# An antibody Fv against a DUF952 domain-containing protein

An arginine sits on a loop of the target, a DUF952 domain-containing protein, where the starting antibody meets it with a glutamate and a tyrosine. The surrounding site mixes acidic side chains, histidines, aromatic rings and a short helix with hydrophobic residues. Every structure and binding effect described here is predicted by computation, and none is measured at the bench.

Target: MSRATTAFKVLTADQMAALEDDEFEGAPVDIADGYIHLSTAEQLTETVDKHFAEQSDLWVAAVDLEALGERVKWEEARGGQLFAHIYGVLPLCVVTAYGALKRDEDGSVRLPVAG

Starting Fv: VH: EVQLVQSGAEVKKPGESLKISCKGSGYDFEYAVLGWVRQMPGKGLEWMGIIAIYTSIKRYSPSFQGQVTISADKSITTAYLQWSSLKASDTAMYYCARNGPSPLDEGMHWGQGTLVTVSS VL: DIVMTQTPLSSPVTLGQPASISCRSSQSLLNEYGYTALYWLQQRPGQPPRLLIYEVSNRDSGVPDRFSGSGAGTDFTLKISRVEAEDVGVYYCMQTVEAPYTFGGGTKVEIK

This is the structural model for those sequences.
Amino acid sequence: MSRATTAFKVLTADQMAALEDDEFEGAPVDIADGYIHLSTAEQLTETVDKHFAEQSDLWVAAVDLEALGERVKWEEARGGQLFAHIYGVLPLCVVTAYGALKRDEDGSVRLPVAG
Amino acid sequence: EVQLVQSGAEVKKPGESLKISCKGSGYDFEYAVLGWVRQMPGKGLEWMGIIAIYTSIKRYSPSFQGQVTISADKSITTAYLQWSSLKASDTAMYYCARNGPSPLDEGMHWGQGTLVTVSS
Amino acid sequence: DIVMTQTPLSSPVTLGQPASISCRSSQSLLNEYGYTALYWLQQRPGQPPRLLIYEVSNRDSGVPDRFSGSGAGTDFTLKISRVEAEDVGVYYCMQTVEAPYTFGGGTKVEIK
Repeated sequence: MSRATTAFKVLTADQMAALEDDEFEGAPVDIADGYIHLSTAEQLTETVDKHFAEQSDLWVAAVDLEALGERVKWEEARGGQLFAHIYGVLPLCVVTAYGALKRDEDGSVRLPVAG
Repeated sequence: EVQLVQSGAEVKKPGESLKISCKGSGYDFEYAVLGWVRQMPGKGLEWMGIIAIYTSIKRYSPSFQGQVTISADKSITTAYLQWSSLKASDTAMYYCARNGPSPLDEGMHWGQGTLVTVSS
Repeated sequence: DIVMTQTPLSSPVTLGQPASISCRSSQSLLNEYGYTALYWLQQRPGQPPRLLIYEVSNRDSGVPDRFSGSGAGTDFTLKISRVEAEDVGVYYCMQTVEAPYTFGGGTKVEIK
């Protein structure tokens, strides 16, 4: 049985800048809940559509879950799906790619690719 | 069962320091987010701040930033609220509260409160 | 800061009759993870607050089913279908969408 080894964080421009400076402590919901919320590739478009539809200047970061080790927990959330959660900080060194949020023609969010 | 037990009532004079405690019982203290809430006599609830135990990351309400210190010692499952110099206006009931354990479904638990009285 | 406005401030109710408490927020309480971070607390006389309802409509463990929550966006309601003597106290709504976390001003429920 395998789980995704990469998950994704949607960030505002200010949050992305903080991540680039290794100062990102979490989005408001992450701070409230006590862990950093991530989306799998399959969950990402819905996350953006539900929660960021009226926002611009968004970024997506790909996160290496294996590099985070035990700090990653897969936990059931609303609707019964499992989501990856980071119990700890999100350092830049585990971010494998990031870029401005873009969509393909079918509306799906394009995954960032390492340059 | 999650329980939060706070330290006993305090009677202090202005200018004195004070550190009150909130001891948690349960298996997941290190993953908790613990907060402090003030209730002035006859008034509503005011959020003071939180600490995420695992990261030690803190957030204070602007009204309390610089006025109190929130801390924790996970080796004894205890969170603290601390004043370096008490004022008469600090007279209030203080509650600790904990977000539920992971997963998100478990809600919130409250301590019994610590009455702090500051008078000359 | 998100302002939480509760009405009424006081709700005297005949024993066995329903009570309804409204909470309005100055902005949406839907967070980026897809849940609405709105909570209802009960504070009985002389006691600490107690969680009743989390995430708009979910009863905490041990909360009687006469308590129900509803709403979305910025408008929320707590209902007590049949008020009992033990329901006397002050009820607060609370948001944790963004810091500083904020409470409504409270609604006192009492038996008339």

Numbering runs sequentially along each chain and follows no antibody scheme. Binder residues carry HC or LC, for heavy or light chain, and residues without either label belong to the target.

## The light chain against Val29, His37 and Arg78

Step 1 is LC p.Glu32Trp, in CDR-L1, where the glutamate rests against target Val29 and Phe52. The variant is predicted to bind more weakly than the start. No reliable pose emerges, so it is only a guess that the bulky indole lacks room.

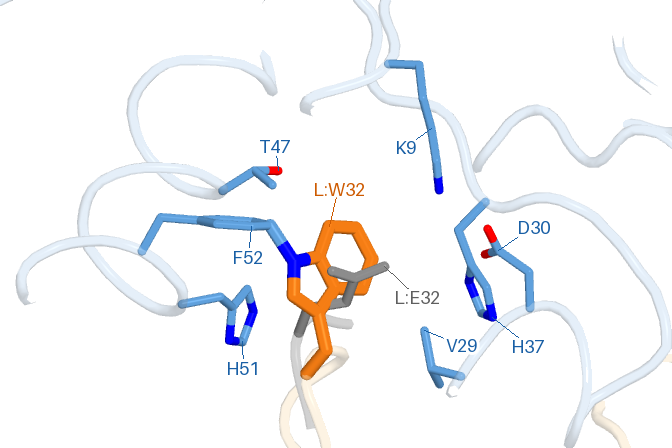
LC p.Glu32Trp is shown with the old side chain in gray, the new one in orange and target residues, including Val29, His51 and Phe52, in blue. These views use one predicted model apiece and draw its polar contacts as dashes; a bond that most other predictions lack is treated as absent in the text.

Step 2, LC p.Tyr35Ala/p.Glu55Asn, changes the residues that meet target Arg78. The CDR-L1 tyrosine lies against it and hydrogen-bonds to Asp33, while the CDR-L2 glutamate forms a salt bridge with it. Predicted affinity is lower. The new contacts are uncertain, but removing both a ring and a negative charge plausibly leaves the arginine poorly held.

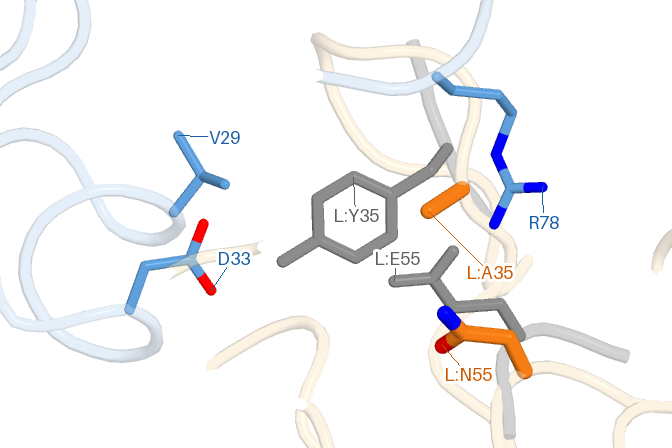
LC p.Tyr35Ala/p.Glu55Asn appears beside target Val29, Asp33 and Arg78.

In step 3, LC p.Glu32Met/p.Tyr35Met replaces the glutamate by Val29 and Phe52 and the tyrosine by Asp33 and Arg78. This design is far inferior by the score, and the start remains the current lead. The complex cannot be modelled with confidence. Methionine supplies neither the charge nor the hydroxyl of the old residues, and either loss could matter.

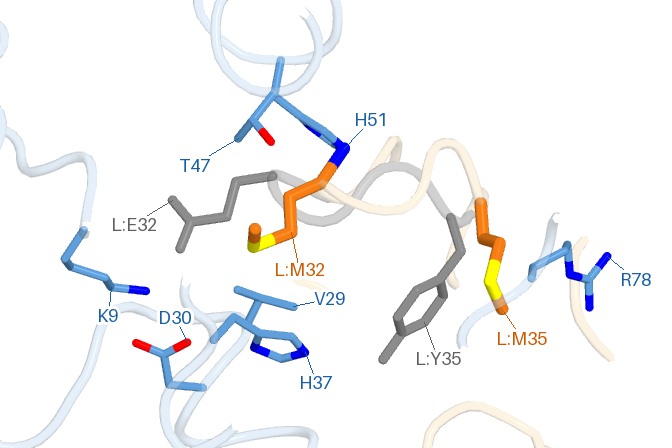
LC p.Glu32Met/p.Tyr35Met is drawn with target Val29, His37, His51 and Arg78.

Step 4 makes LC p.Tyr33Glu, at a CDR-L1 ring that leans on Val29 and His37. The mutation is predicted to improve binding, and the variant becomes the current lead. The pose shifts, with the glutamate hydrogen-bonding to His37 and His85 and touching Phe83. HC Ile50 now reaches target Ile31, and LC Leu30 and LC Glu32 reach His51. Meanwhile HC Tyr54 leaves Tyr87, HC Thr55 eases off Gly88, and LC Asn31 leaves Val29. A carboxylate is a good acceptor for histidine donors, which may explain the gain, though the rearrangement could also contribute.

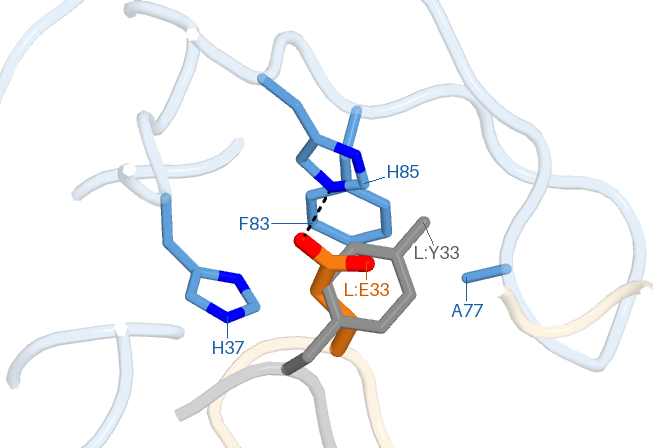
LC p.Tyr33Glu is shown near target His37, Phe83 and His85, with the old binder laid onto the new pose.

## The heavy-chain loops and their neighbours

Step 5 is HC p.Ile57Ala/p.Pro103Gly. The CDR-H2 isoleucine only grazes Glu25, Ile31 and Val89, and the CDR-H3 proline sits on Glu76 and Ala77. Predicted affinity is much lower than the current lead's. The alanine settles against Glu25 and Ile31, and contacts form elsewhere with Tyr87, Gly88 and Ala77, but the glycine merely brushes Arg78. A more flexible CDR-H3 is a plausible cause, although the paired mutations cannot be separated.

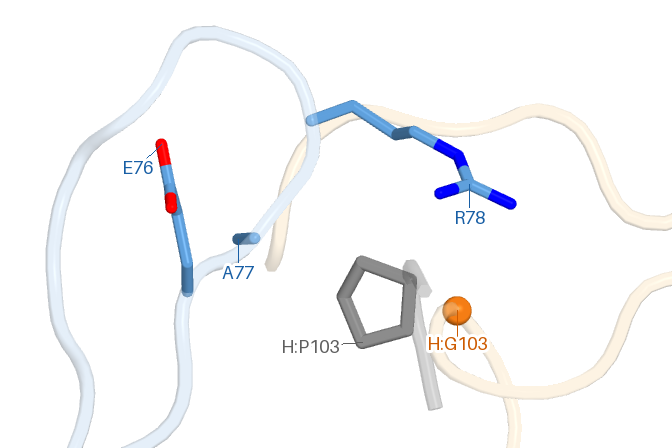
HC p.Pro103Gly is drawn with target Glu76, Ala77 and Arg78.

Step 6 combines HC p.Ile50Leu/p.Ala52Leu/p.Ile57Leu/p.Pro103Arg. The last two positions start with the contacts just described, while in CDR-H2, HC Ile50 touches target Ile31 and HC Ala52 skims Gly34. The result is about level by the score and is not carried forward. HC Leu52 fits against Ile31 and Gly34, HC Leu57 meets Glu25 and Ile31, and HC Arg103 forms a salt bridge with Glu75. HC Leu50, however, nearly loses Ile31, so gains and losses may cancel.

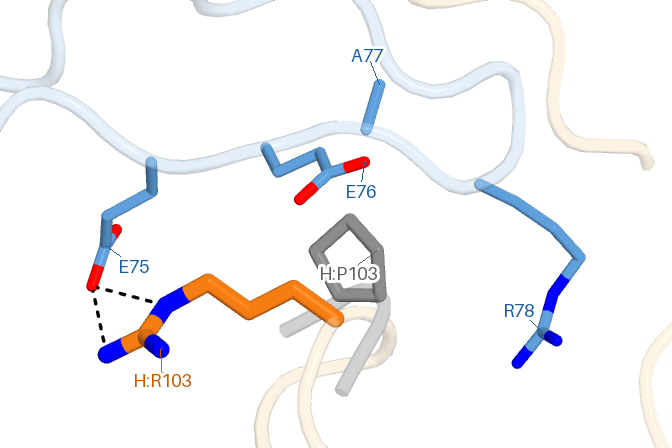
HC p.Pro103Arg appears alongside target Glu75 through Arg78.

Step 7 pairs HC p.Ala52Thr/LC p.Asn31Thr. The alanine scarcely reaches Gly34, and the CDR-L1 asparagine has a backbone hydrogen bond with His51. The pair is predicted to impair binding severely, and it yields no dependable pose. Threonine branches close to the backbone and might strain either loop, but no contacts are available to support this.

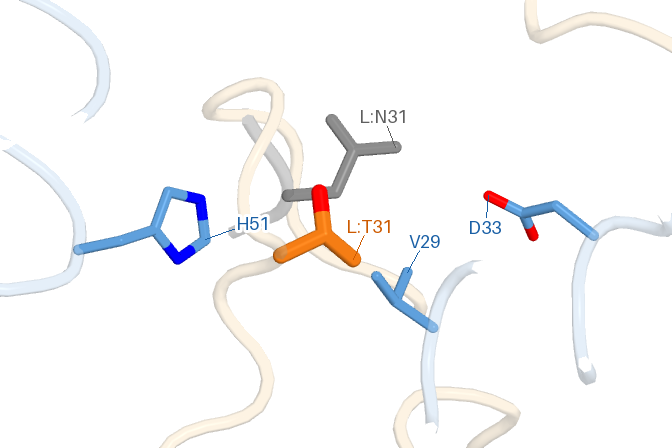
LC p.Asn31Thr is shown with target Val29, Asp33 and His51.

Step 8 is HC p.Tyr31Gln/p.Thr55Asn/p.Ile57Trp/p.Arg59Lys. The CDR-H1 tyrosine lies on Lys73 and Tyr87. In CDR-H2, the arginine rests on Ile31, the threonine brushes Gly88, and the isoleucine grazes Glu25, Ile31 and Val89. This variant is predicted to bind far more weakly. Its placement is unresolved, leaving crowding by tryptophan as one untested explanation.

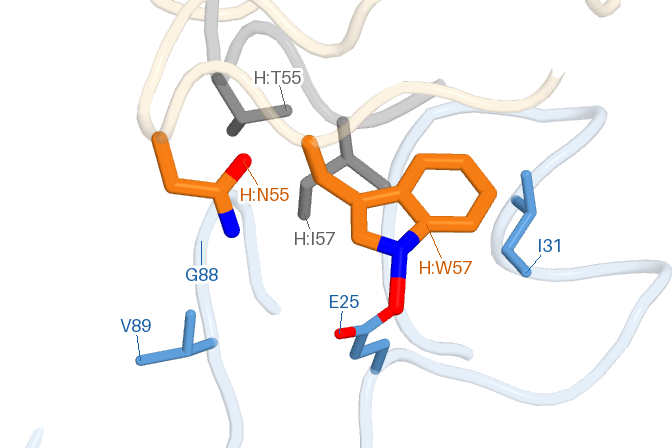
HC p.Thr55Asn/p.Ile57Trp is drawn with target Glu25, Ile31, Gly88 and Val89.

## CDR-L2 and the surroundings of Arg78

Step 9 introduces LC p.Glu55Asp/p.Asn58Arg, where the glutamate forms its salt bridge with Arg78 and the asparagine only just reaches that residue. Predicted affinity is essentially unchanged, and the current lead stays. The shorter aspartate keeps the bridge, while the new arginine brings a like charge near Arg78. The retained acid may soften that repulsion.

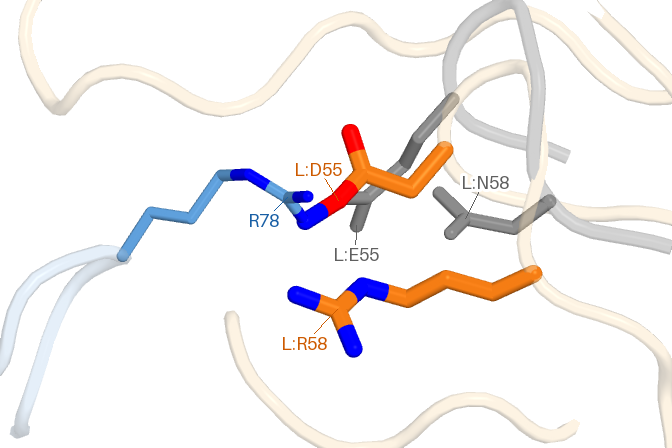
LC p.Glu55Asp/p.Asn58Arg is shown next to target Arg78.

Step 10 makes HC p.Arg59Asp/p.Pro101Asn with LC p.Glu55Gln/p.Asn58Trp. Beforehand, HC Arg59 touches Ile31, and HC Pro101 in CDR-H3 lies on target Asp33 and Tyr35, with a backbone hydrogen bond to the latter. The LC pair faces Arg78 as before. The variant is comparable by the score and is set aside. HC Asp59 still touches Ile31, and HC Asn101 keeps Asp33 and the backbone bond. LC Gln55 hydrogen-bonds to Arg78 and LC Trp58 lies against it, which may compensate for the missing salt bridge.

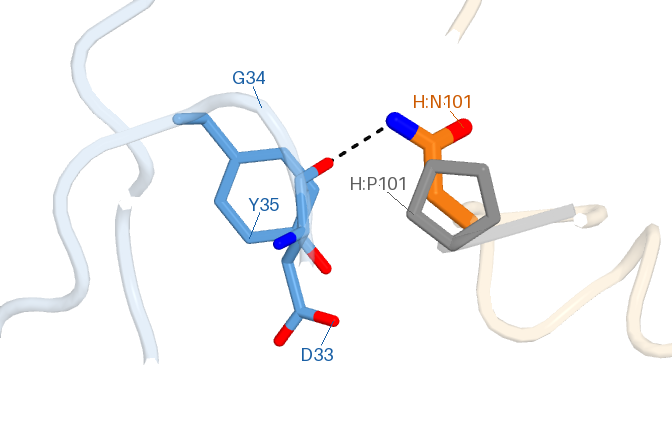
HC p.Pro101Asn appears with target Asp33, Gly34 and Tyr35.

## Across the site, from Tyr87 to His51

Step 11 joins HC p.Tyr31Lys/p.Ala52Leu/p.Tyr54Val with LC p.Glu33Tyr. HC Tyr31 contacts Lys73 and Tyr87, HC Ala52 skims Gly34, HC Tyr54 has no stable partner, and LC Glu33 bonds to His37 and His85. The combination is predicted to bind more tightly and becomes the current lead.

The pose shifts again. HC Lys31 forms a salt bridge with Glu75 while keeping Tyr87, HC Leu52 covers Ile31 and Gly34, and HC Val54 meets Tyr87. LC Tyr33 returns to Val29 and His37 and makes a backbone hydrogen bond with His51, as LC Asn31 loses its own. Charge pairing and fuller hydrophobic contact are likely contributors, but no mutation is isolated, and restoring the tyrosine need not help in itself.

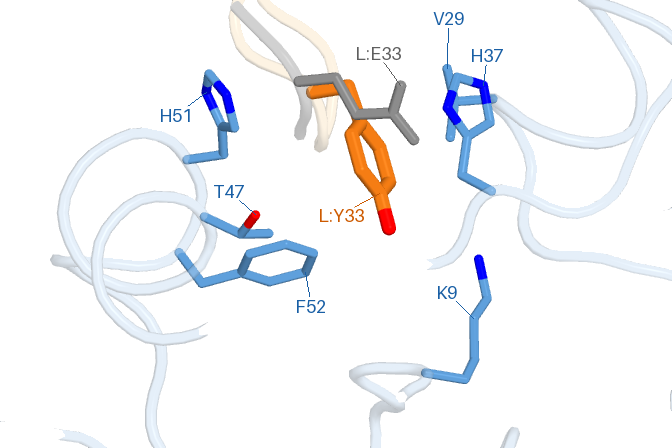
LC p.Glu33Tyr is shown near target Val29, His37 and His51, with the old binder laid onto the new pose.

Step 12 is HC p.Pro103Asp, at a proline that now rests on Ala77 and Arg78. Predicted binding hardly changes, so the proline stays. The aspartate hydrogen-bonds to target Tyr35 and His85, keeps Ala77, and pairs its backbone with that of Arg78, while HC Ser102 gains bonds to Asp33. The new carboxylate also lies close to Asp33, and repulsion, together with the cost of shedding water, may offset the added bonds.

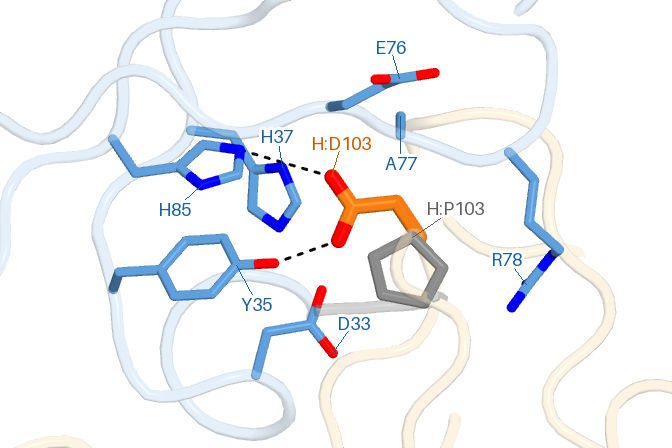
HC p.Pro103Asp is drawn among target Asp33, Tyr35, Ala77, Arg78 and His85.

Step 13 makes LC p.Tyr33Leu/p.Ala99Thr. The tyrosine touches Val29 and His37 and has the backbone bond with His51, whereas the CDR-L3 alanine makes no lasting contact. This variant is superior by the score and takes over as the current lead. The leucine keeps the tyrosine's contacts, the threonine finds no steady partner, and LC Glu32 loses a contact with Pro28. These contacts do not explain the gain, and neither mutation can be credited alone.

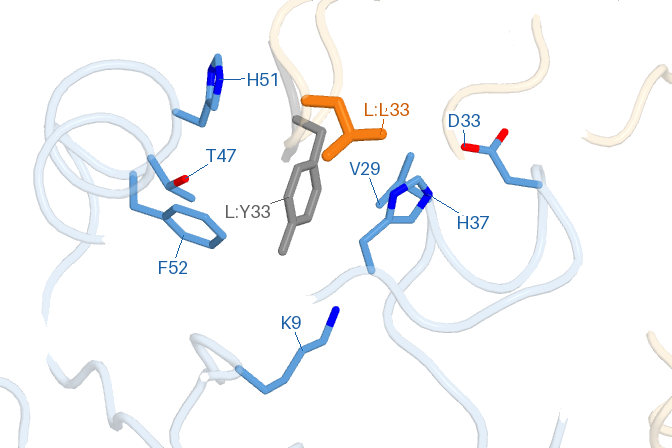
LC p.Tyr33Leu appears with target Val29, His37, His51 and Phe52.

## Charged contacts at Glu25 and Arg78

Step 14 is HC p.Arg59Leu. In the current lead, this arginine forms a salt bridge with Glu25 and lies against Ile31. Predicted affinity is lower. Leucine preserves the Ile31 contact but cannot pair with Glu25, and HC Leu52 slips off Gly34. The lost bridge is the likely cost. That reading fits step 10, where aspartate is tolerated among other mutations in a lead that lacks this bridge.

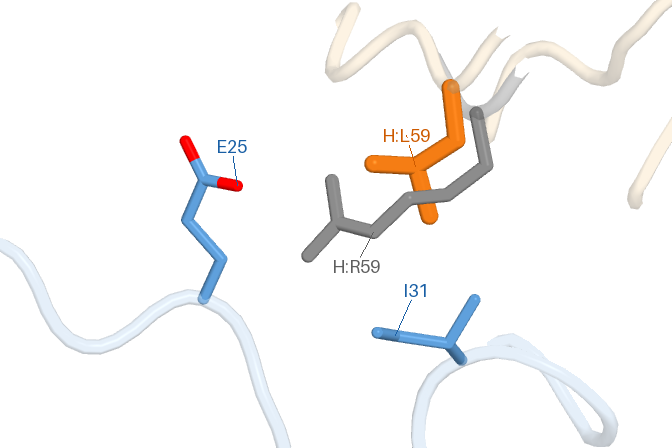
HC p.Arg59Leu is shown beside target Glu25 and Ile31.

Step 15 combines HC p.Pro103Ile/LC p.Glu55Arg, replacing the proline on Ala77 and Arg78 and the glutamate paired with Arg78. The mutations are predicted to impair binding and are not kept. The isoleucine reaches His37 and makes a backbone bond with Arg78, but LC Arg55 sets a positive charge beside that residue. LC Tyr35 also loses its bond to Asp33, and HC Val54 leaves Gly88. Exchanging attraction for repulsion probably matters, though the isoleucine may share the cost.

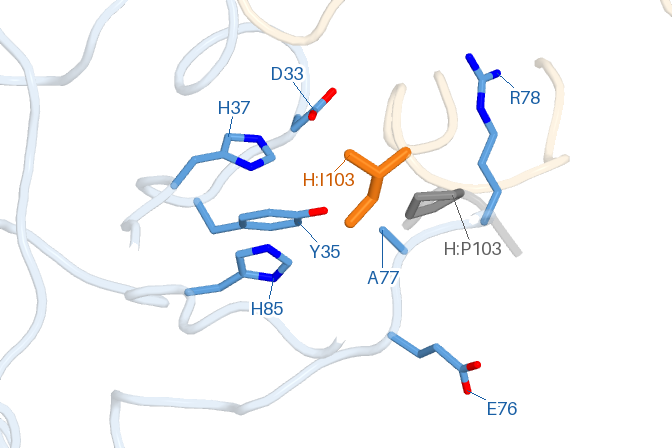
HC p.Pro103Ile is drawn with target Asp33, His37, Ala77 and Arg78.

## The whole interface

The best design overall is the lead from step 13. It differs from the start by HC p.Tyr31Lys/p.Ala52Leu/p.Tyr54Val and LC p.Tyr33Leu/p.Ala99Thr. It is far superior to the start by the score, and its interface is modelled with confidence.

Final Fv: VH: EVQLVQSGAEVKKPGESLKISCKGSGYDFEKAVLGWVRQMPGKGLEWMGIILIVTSIKRYSPSFQGQVTISADKSITTAYLQWSSLKASDTAMYYCARNGPSPLDEGMHWGQGTLVTVSS VL: DIVMTQTPLSSPVTLGQPASISCRSSQSLLNELGYTALYWLQQRPGQPPRLLIYEVSNRDSGVPDRFSGSGAGTDFTLKISRVEAEDVGVYYCMQTVETPYTFGGGTKVEIK

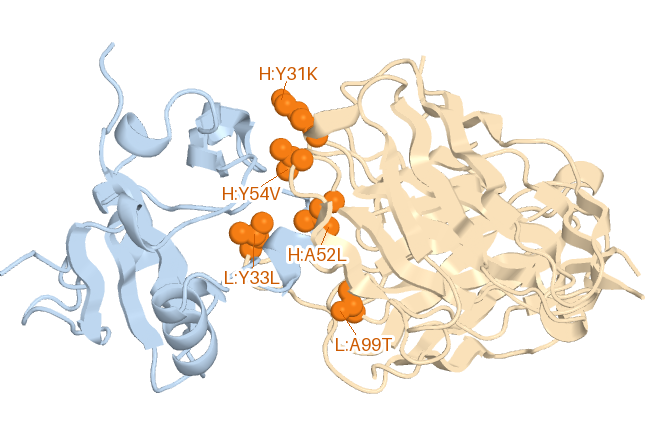
The whole final complex is shown with the target in pale blue, the binder in pale orange and side chains that differ from the start as orange spheres.

The predictions favor a binder that complements the target's charges, with HC Lys31 facing Glu75, HC Arg59 facing Glu25, and LC Glu55 and HC Glu106 around Arg78. LC Tyr35 adds a ring against Arg78 and a hydrogen bond to Asp33. At LC position 55, aspartate or glutamine appears tolerable in the combinations tried.

They also favor moderate aliphatic side chains, though these are only tested in groups: HC Leu52 on Ile31 and Gly34, HC Val54 on Tyr87 and Gly88, and LC Leu33 on Val29 and His37, with backbone hydrogen bonds linking CDR-L1 to His51. LC position 33 can alternatively use glutamate to engage His37 and His85 in a shifted pose. HC position 103 accepts proline or aspartate about equally.

The clearest changes to avoid are tryptophan at LC position 32 and leucine in place of a salt-bridged HC Arg59. With less certainty, because the mutations come in combinations, the predictions also disfavor removing LC Tyr35, placing glycine at HC position 103, and turning LC Glu55 into a positive charge beside Arg78.